# Side-chain chemistry at a minibinder interface with ribosomal protein L19

A helix that exposes leucine and methionine among charged residues poses a mixed chemical problem, because a partner must cover nonpolar surface without leaving nearby charges stripped of water and unpaired. Such a helix, with its neighbouring loops, formed the site studied here on the chloroplastic 50S ribosomal protein L19 of Pinguiococcus pyrenoidosus.

Target sequence: MTTLANEMKKELRQRQGIELPDYRVGDKVRVSFLQAKSEEKPDDYVGVIIANPKKGVDESILVRGVVKGDCFEVRVPLWSPLLKAVEILEPRCIHKGKKAGRRVRRSKLYYLRNREPSTYM

Starting design, a helical minibinder of 84 residues: SHYYAREIREVLEVLIDLAAEFGDEEYRREFTRLLNELRRNGPSRRLLRRIRNTVERFFRRYGLPSKFLRRIKRLIRRLIEEIQ

In silico complex, binder last:
Amino acid sequence: MTTLANEMKKELRQRQGIELPDYRVGDKVRVSFLQAKSEEKPDDYVGVIIANPKKGVDESILVRGVVKGDCFEVRVPLWSPLLKAVEILEPRCIHKGKKAGRRVRRSKLYYLRNREPSTYM
Amino acid sequence: SHYYAREIREVLEVLIDLAAEFGDEEYRREFTRLLNELRRNGPSRRLLRRIRNTVERFFRRYGLPSKFLRRIKRLIRRLIEEIQ
């Protein structure tokens, strides 16, 4: 590897992401994400984490929710410099009523794609 | 085929990995395409300008250090001059 490429690898790959809370699949979160570094105001997305794919620097979360009445699903790369905040709004949000507070057993909640987010947010 | 071309290929490899870390699939694919074209067809003025412009946009999007951008642009300029 040449000197320039090696220096870039060392310096750019050591960028610091935000401090992440102890999130889990099934939590309701608010994610704040810039569209570009030049922007001052991030976009906020509120929804439930339905998956936490990949490990290490490629790690992301899939967040499914509602914005302005429409369903959305967004993949949030956790090591992106554009990620400004992740805040847990309600742990284990998918468990309501009698089941409130129960542990979420599944690591993937893709079945929630077939349900209106308002029923489990 | 010269050491400038090798250096640009290695820079593109780092940028591919960085785009993947950033979760930016569009830039990861574009850098991969540019690298593959450079490997297959060798350097050309047109290709080198596309590489420069793509790298500039990526650096601007993510606020990456201008010192590296300047060095990359210098390498590209030198290679453009060399292939005349």

Each variant was made from the best design so far and compared with it. All structures, and all gains, losses and neutral effects, were computational estimates rather than measurements.

## The target helix and its neighbouring loops

The substitutions F22K/K67L were predicted to make the design bind the target worse. Binder Phe22 had rested against target Pro81, while Lys67, in the binder's fourth helix, had formed a salt bridge with target Glu11. The variant could not be placed reliably on the target, and losing either the aromatic contact or the ion pair may have been responsible.

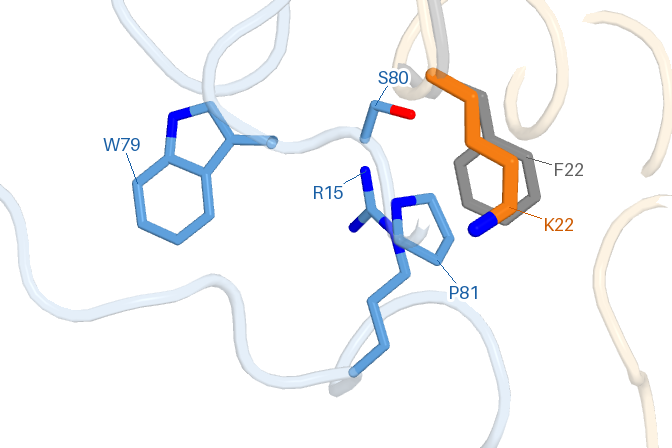
F22K laid onto the earlier pose near target Trp79, Ser80 and Pro81, with the old side chain gray, the new one orange and target residues blue. In every panel, a dashed line is a polar contact in that particular model; only those that persist from model to model count as bonds in the text.

The binder carrying V11I/L15M/L18R/R71Y underperformed the starting design in predicted binding. In the binder's first helix, Val11, Leu15 and Leu18 had together covered target Leu4, Met8, Leu12 and Arg13, while binder Arg71 had paired with target Glu7. No dependable pose emerged, but an arginine beside target Arg13 and the loss of that salt bridge were both plausible costs.

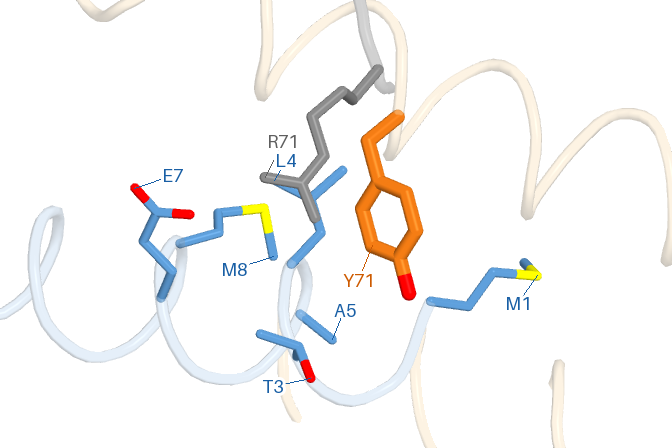
R71Y with target Leu4, Glu7 and Met8.

With E7K/V11W/E21T/R61Y, computed binding came out weaker than for the starting design, and the binder's position was uncertain. Tryptophan may have been too bulky where binder Val11 had met target Leu4 and Met8, and threonine could not reproduce the salt bridge from binder Glu21 to target Arg13. The individual effects could not be separated.

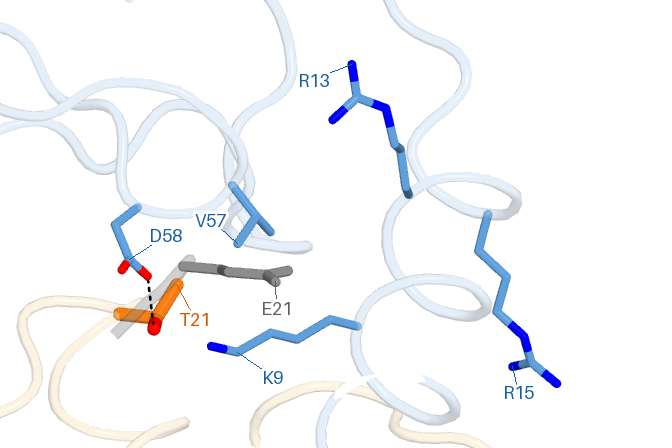
E21T with target Arg13, Val57 and Asp58.

With F22L/Y62D installed, the design was predicted to be an inferior binder. Its Phe22 and third-helix Tyr62 had both lain against target Pro81, the tyrosine also reaching target Leu82. Although the new arrangement was unresolved, a smaller side chain and a carboxylate probably covered this nonpolar patch less well than the two rings.

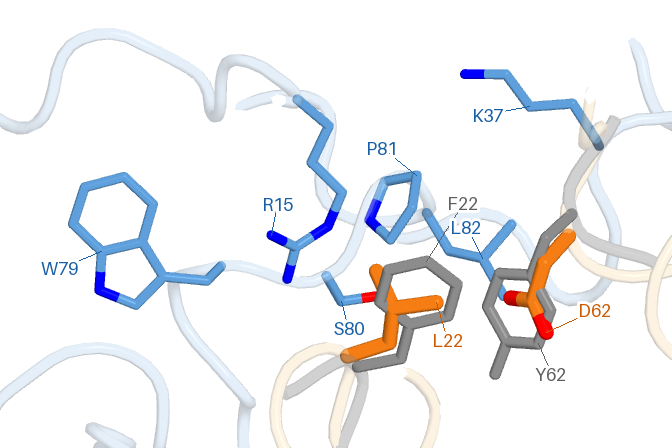
F22L/Y62D laid onto the earlier pose, with target Pro81 and Leu82.

## The surroundings of target Arg13 and Met8

Predicted binding by the A20Y/E21Q variant surpassed that of the starting design, and both substitutions were carried forward. Binder Ala20 had only grazed target Asp58, whereas tyrosine lay against it and formed a hydrogen bond. Binder Gln21 exchanged the salt bridge to target Arg13 for a hydrogen bond, kept its contact with target Val57 and reached target Trp79. Either change could have helped by engaging the loops more fully.

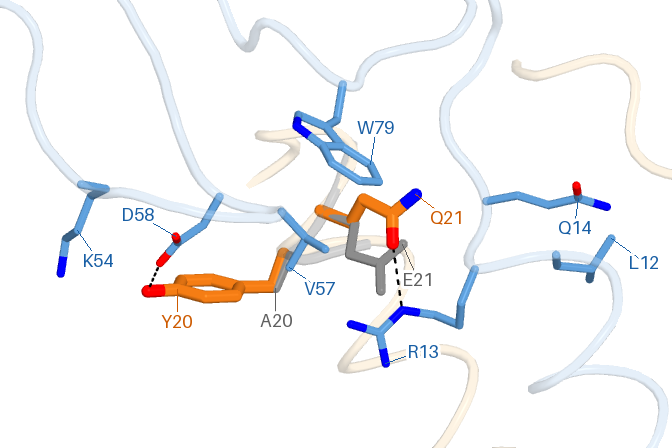
A20Y/E21Q with target Arg13, Val57, Asp58 and Trp79.

If tested, L18F/Y62R would be expected to come out behind the best design so far. Binder Leu18 had fitted against target Leu12 and Arg13, where a rigid ring may have been awkward. Arginine in place of binder Tyr62 would bring charge toward the nonpolar target Pro81 and Leu82. Without a reliable pose, both explanations remained inferences.

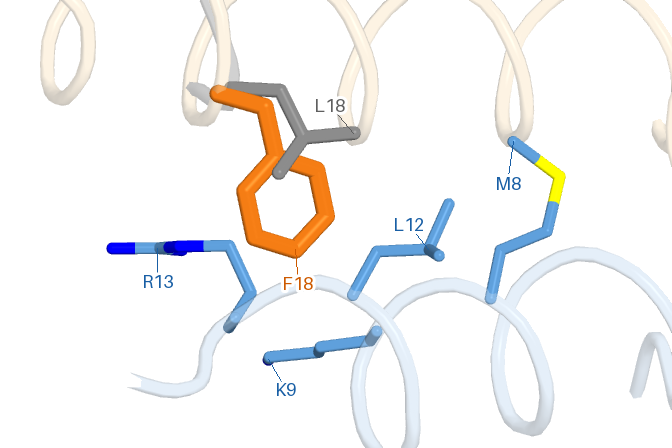
L18F laid onto the earlier pose, with target Leu12 and Arg13.

The substitutions V11E/P65E were predicted to make the design bind far worse. Binder Val11 had sat among target Leu4, Ala5 and Met8, and the binder's loop residue Pro65 had touched target Leu12. No trustworthy complex was obtained, plausibly because burying carboxylates against these side chains would cost hydration without providing a countercharge.

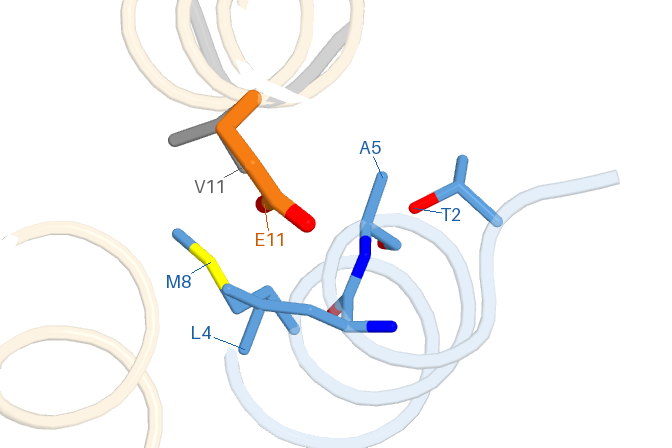
V11E laid onto the earlier pose, with target Leu4, Ala5 and Met8.

The binder carrying Q21L/K67R outperformed the best design so far in predicted binding and replaced it. Binder Leu21 gave up the hydrogen bond to target Arg13 but still lay against that residue and target Trp79. Binder Arg67 preserved the salt bridge to target Glu11, and binder Phe22 gained contact with target Ser80. The gain may have reflected nonpolar packing, a better-placed ion pair, or both.

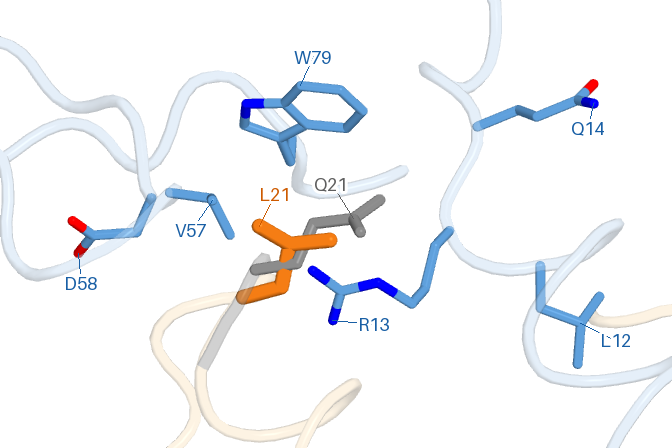
Q21L with target Arg13, Val57 and Trp79.

With D17R/R60E, computed binding came out far weaker than for the best design so far. Binder Asp17 and Arg60 had only brushed target Arg13 and Lys37, respectively, and the variant had no well-defined pose. Such marginal contacts did not explain so large a loss.

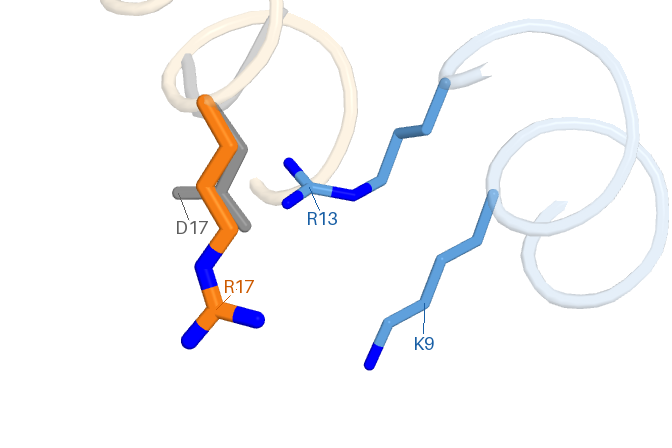
D17R laid onto the earlier pose, with target Lys9 and Arg13.

With E10A/V11K/L21F/R71F installed, the design was predicted to be a greatly inferior binder. The substitutions removed the side chains through which binder Glu10 had hydrogen-bonded to target Thr2 and binder Arg71 had paired with target Glu7. Placement was uncertain, but lysine at binder position 11, like glutamate before it, probably suited target Leu4 and Met8 poorly.

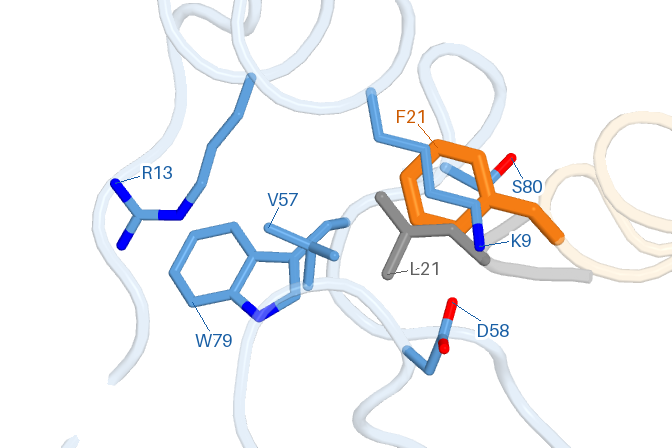
L21F with target Arg13, Val57 and Trp79.

## The loops bearing target Ala36 and Trp79

Predicted binding by the L18I/R61M variant resembled that of the best design so far, and neither substitution was kept. Binder Ile18 covered target Leu12 and Arg13 as leucine had. Binder Met61 traded a hydrogen bond to the backbone of target Gln35 for contact with target Ala36, retaining the main-chain hydrogen bond to target Lys37. The exchange appeared roughly even.

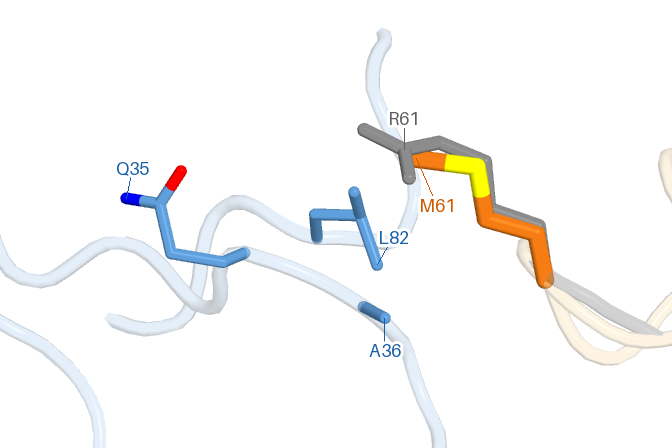
R61M with target Gln35, Ala36 and Leu82.

If tested, D17R/L21Q/T32S/R61L would be expected to come out ahead of the best design so far, and all four were carried forward. Binder Arg17 lay against target Arg13 and made a backbone hydrogen bond with it, despite the like charge of target Lys9 nearby. Binder Gln21 hydrogen-bonded to target Arg13 and to the backbones of target Gln14 and Trp79, as an amide that both donates and accepts can do. Binder Leu61 met target Ala36, while binder Ser32 made no steady contact. The polar network may have driven the gain, though no substitution was isolated.

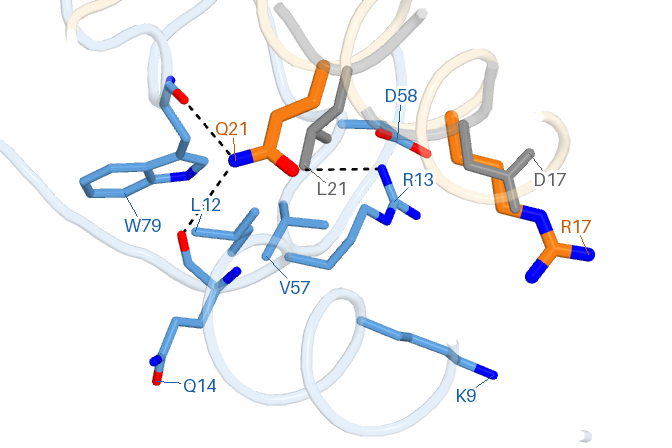
D17R/L21Q with target Lys9, Arg13, Gln14 and Trp79.

The substitutions Q21D/L61R/R67K/L75A were predicted to make the design bind far worse, and left its position unresolved. Two merely restored starting residues. Of the others, aspartate lacked the reach and hydrogen-bond donors of binder Gln21, and alanine would cover less of target Leu4 than binder Leu75 had, so either could have contributed.

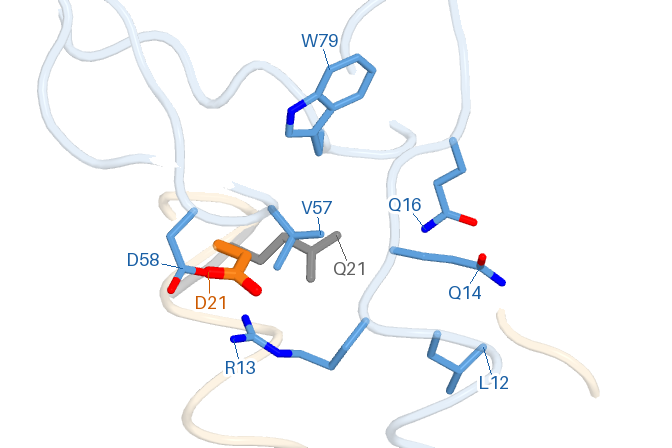
Q21D laid onto the earlier pose, with target Arg13, Gln14 and Trp79.

The binder carrying H2D/R60E outperformed the best design so far in predicted binding and was adopted. Binder position 2 had no steady target contact before or after, and binder Glu60 only grazed target Lys37, so direct contacts did not explain the gain. Longer-range attraction to the target's basic residues was one possibility. D17R and R60E, strongly unfavourable as a pair earlier, were now both present, suggesting that their effects depended on the surrounding sequence.

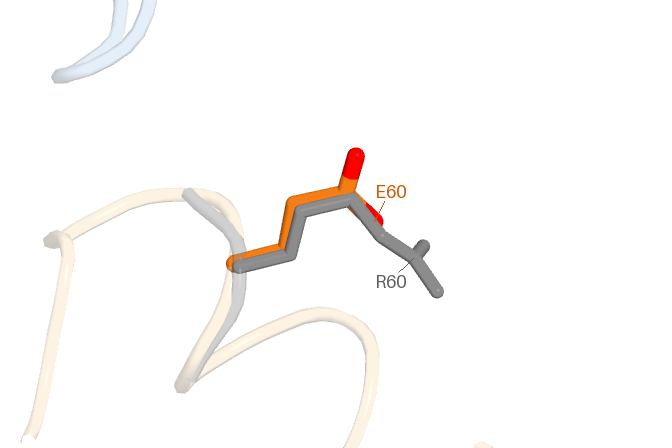
R60E, with no target residue close enough to be drawn.

With E7L/V11I/G23D/Y62F, computed binding came out far weaker than for the best design so far. Binder Glu7 had hydrogen-bonded to the backbone of target Leu4, which a leucine side chain cannot do. Binder Gly23 had skimmed target Arg75 and Pro77, and replacing it may have strained the binder's loop. With no credible pose, even the conservative changes facing target Met8 and Pro81 could not be assumed harmless.

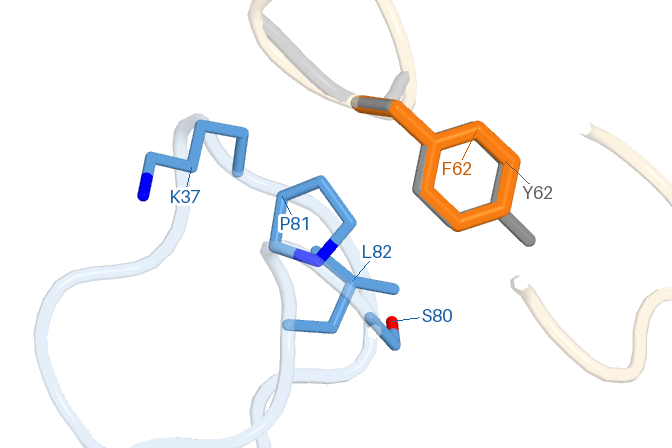
Y62F laid onto the earlier pose, with target Pro81 and Leu82.

With R17D/Q21E installed, the design was predicted to be a much poorer binder. Both acids formed salt bridges with target Arg13, and binder Gly23 gained a backbone hydrogen bond to target Arg75. However, the bonds to the backbones of target Gln14 and Trp79 disappeared, as did the bond from binder Tyr20 to target Lys54 and the contact of binder Phe22 with target Ser80. Charge pairing apparently did not compensate for this wider network.

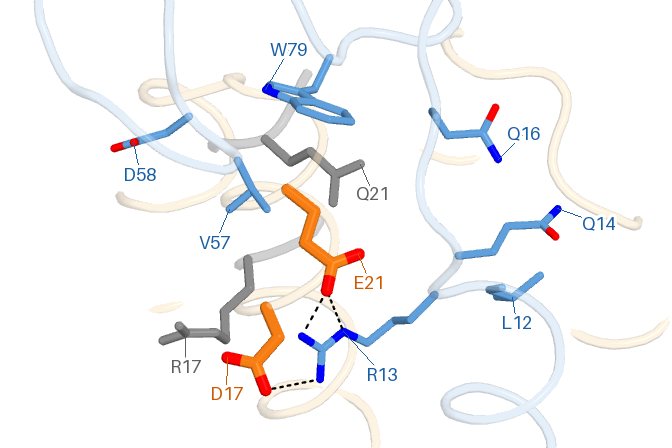
R17D/Q21E with target Arg13, Gln14, Val57 and Trp79.

## The face bearing target Leu4 and Glu7

Predicted binding by the F68Y/L75F variant trailed far behind that of the best design so far. Binder Tyr68 hydrogen-bonded to target Glu11 and the backbone of target Glu7 but lost phenylalanine's contact with target Leu12, while binder Phe75 still touched target Leu4. Binder Arg17 and Gln21 lost their backbone hydrogen bonds with the target, suggesting that the larger side chains had shifted the binder.

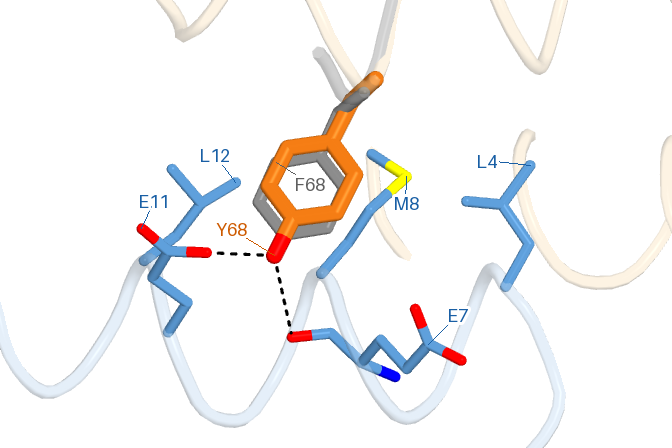
F68Y with target Glu7, Met8, Glu11 and Leu12.

If tested, L61I/R71E would be expected to come out far behind the best design so far. Binder Glu71 replaced a salt bridge to target Glu7 with a close approach of like charges. The β-branched binder Ile61 scarcely reached target Ala36 and lost the main-chain bond to target Lys37. The binder's first helix also lost interactions with target Ala5, Arg13 and Gln14, so the disturbance seemed to spread.

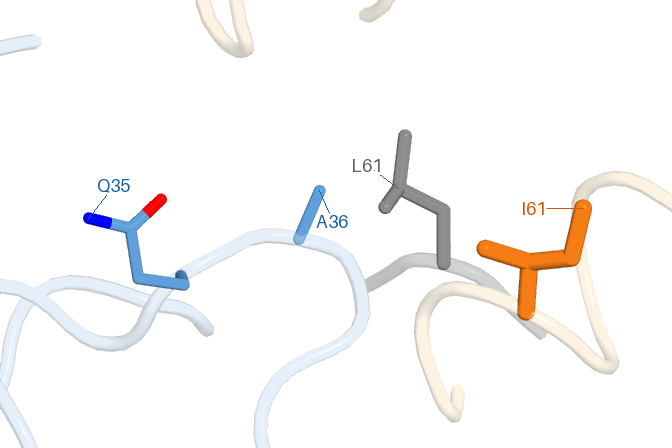
L61I with target Gln35 and Ala36.

The substitutions E7D/F59D were predicted to make the design bind far worse, with no reliable placement. Shortening binder Glu7 may have broken its hydrogen bond to the backbone of target Leu4. Binder Phe59 had hardly touched target Met8, so an aspartate there may instead have disturbed the binder's own packing.

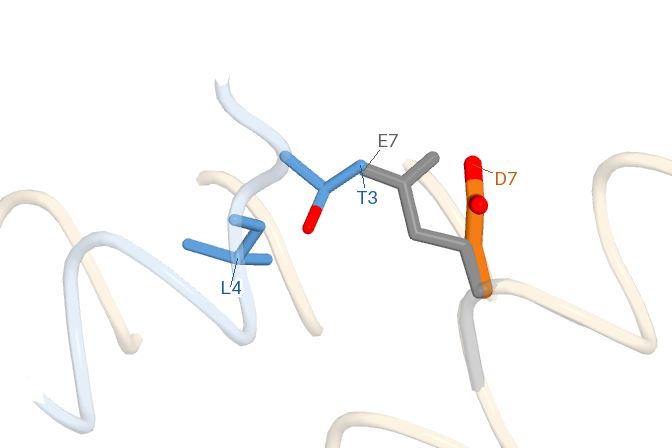
E7D laid onto the earlier pose, with target Thr3 and Leu4.

## The interface as a whole

The best design overall was the H2D/R60E variant, which differed from the start by H2D/D17R/A20Y/E21Q/T32S/R60E/R61L/K67R. It was predicted to bind far better than the starting design, through a confidently modelled interface.

Final sequence: SDYYAREIREVLEVLIRLAYQFGDEEYRREFSRLLNELRRNGPSRRLLRRIRNTVERFFELYGLPSRFLRRIKRLIRRLIEEIQ

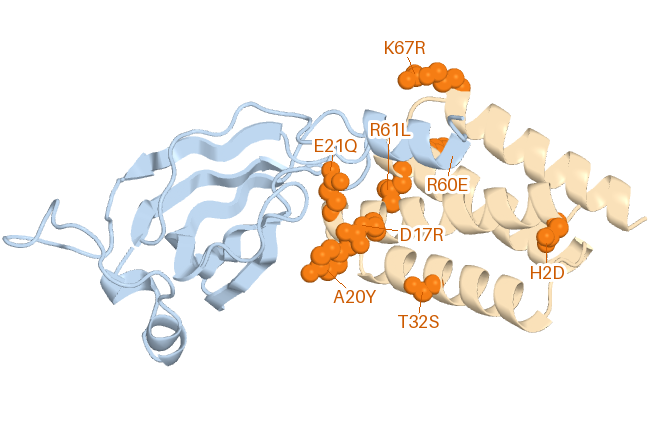
The final complex, with the target pale blue, the binder pale orange and side chains that differ from the start as orange spheres.

The predictions favoured a nonpolar surface over target Leu4, Met8 and Leu12, supplied by binder Val11, Val14, Leu15, Leu18, Pro65, Phe68, Ile72 and Leu75. Beside it, they favoured positive side chains at binder positions 67 and 71, paired with target Glu11 and Glu7. The target's loops were best served by aromatic residues at binder positions 22 and 62 against target Pro81, tyrosine at binder position 20 near target Lys54 and Asp58, and leucine at binder position 61 with its main-chain bond to target Lys37 intact. Around target Arg13, binder Arg17 with Gln21 was preferred to a pair of acids, although leucine at position 21 also appeared in an improved variant.

Because substitutions always came in groups, the advice on any single position remained an inference. Within that limit, the predictions favoured avoiding charge at binder positions 11, 18, 22, 62 and 65, an acid facing target Glu7, and added bulk at binder positions 68 and 75. They also argued against gaining a local salt bridge or hydrogen bond at the expense of the bonds to the target's backbone.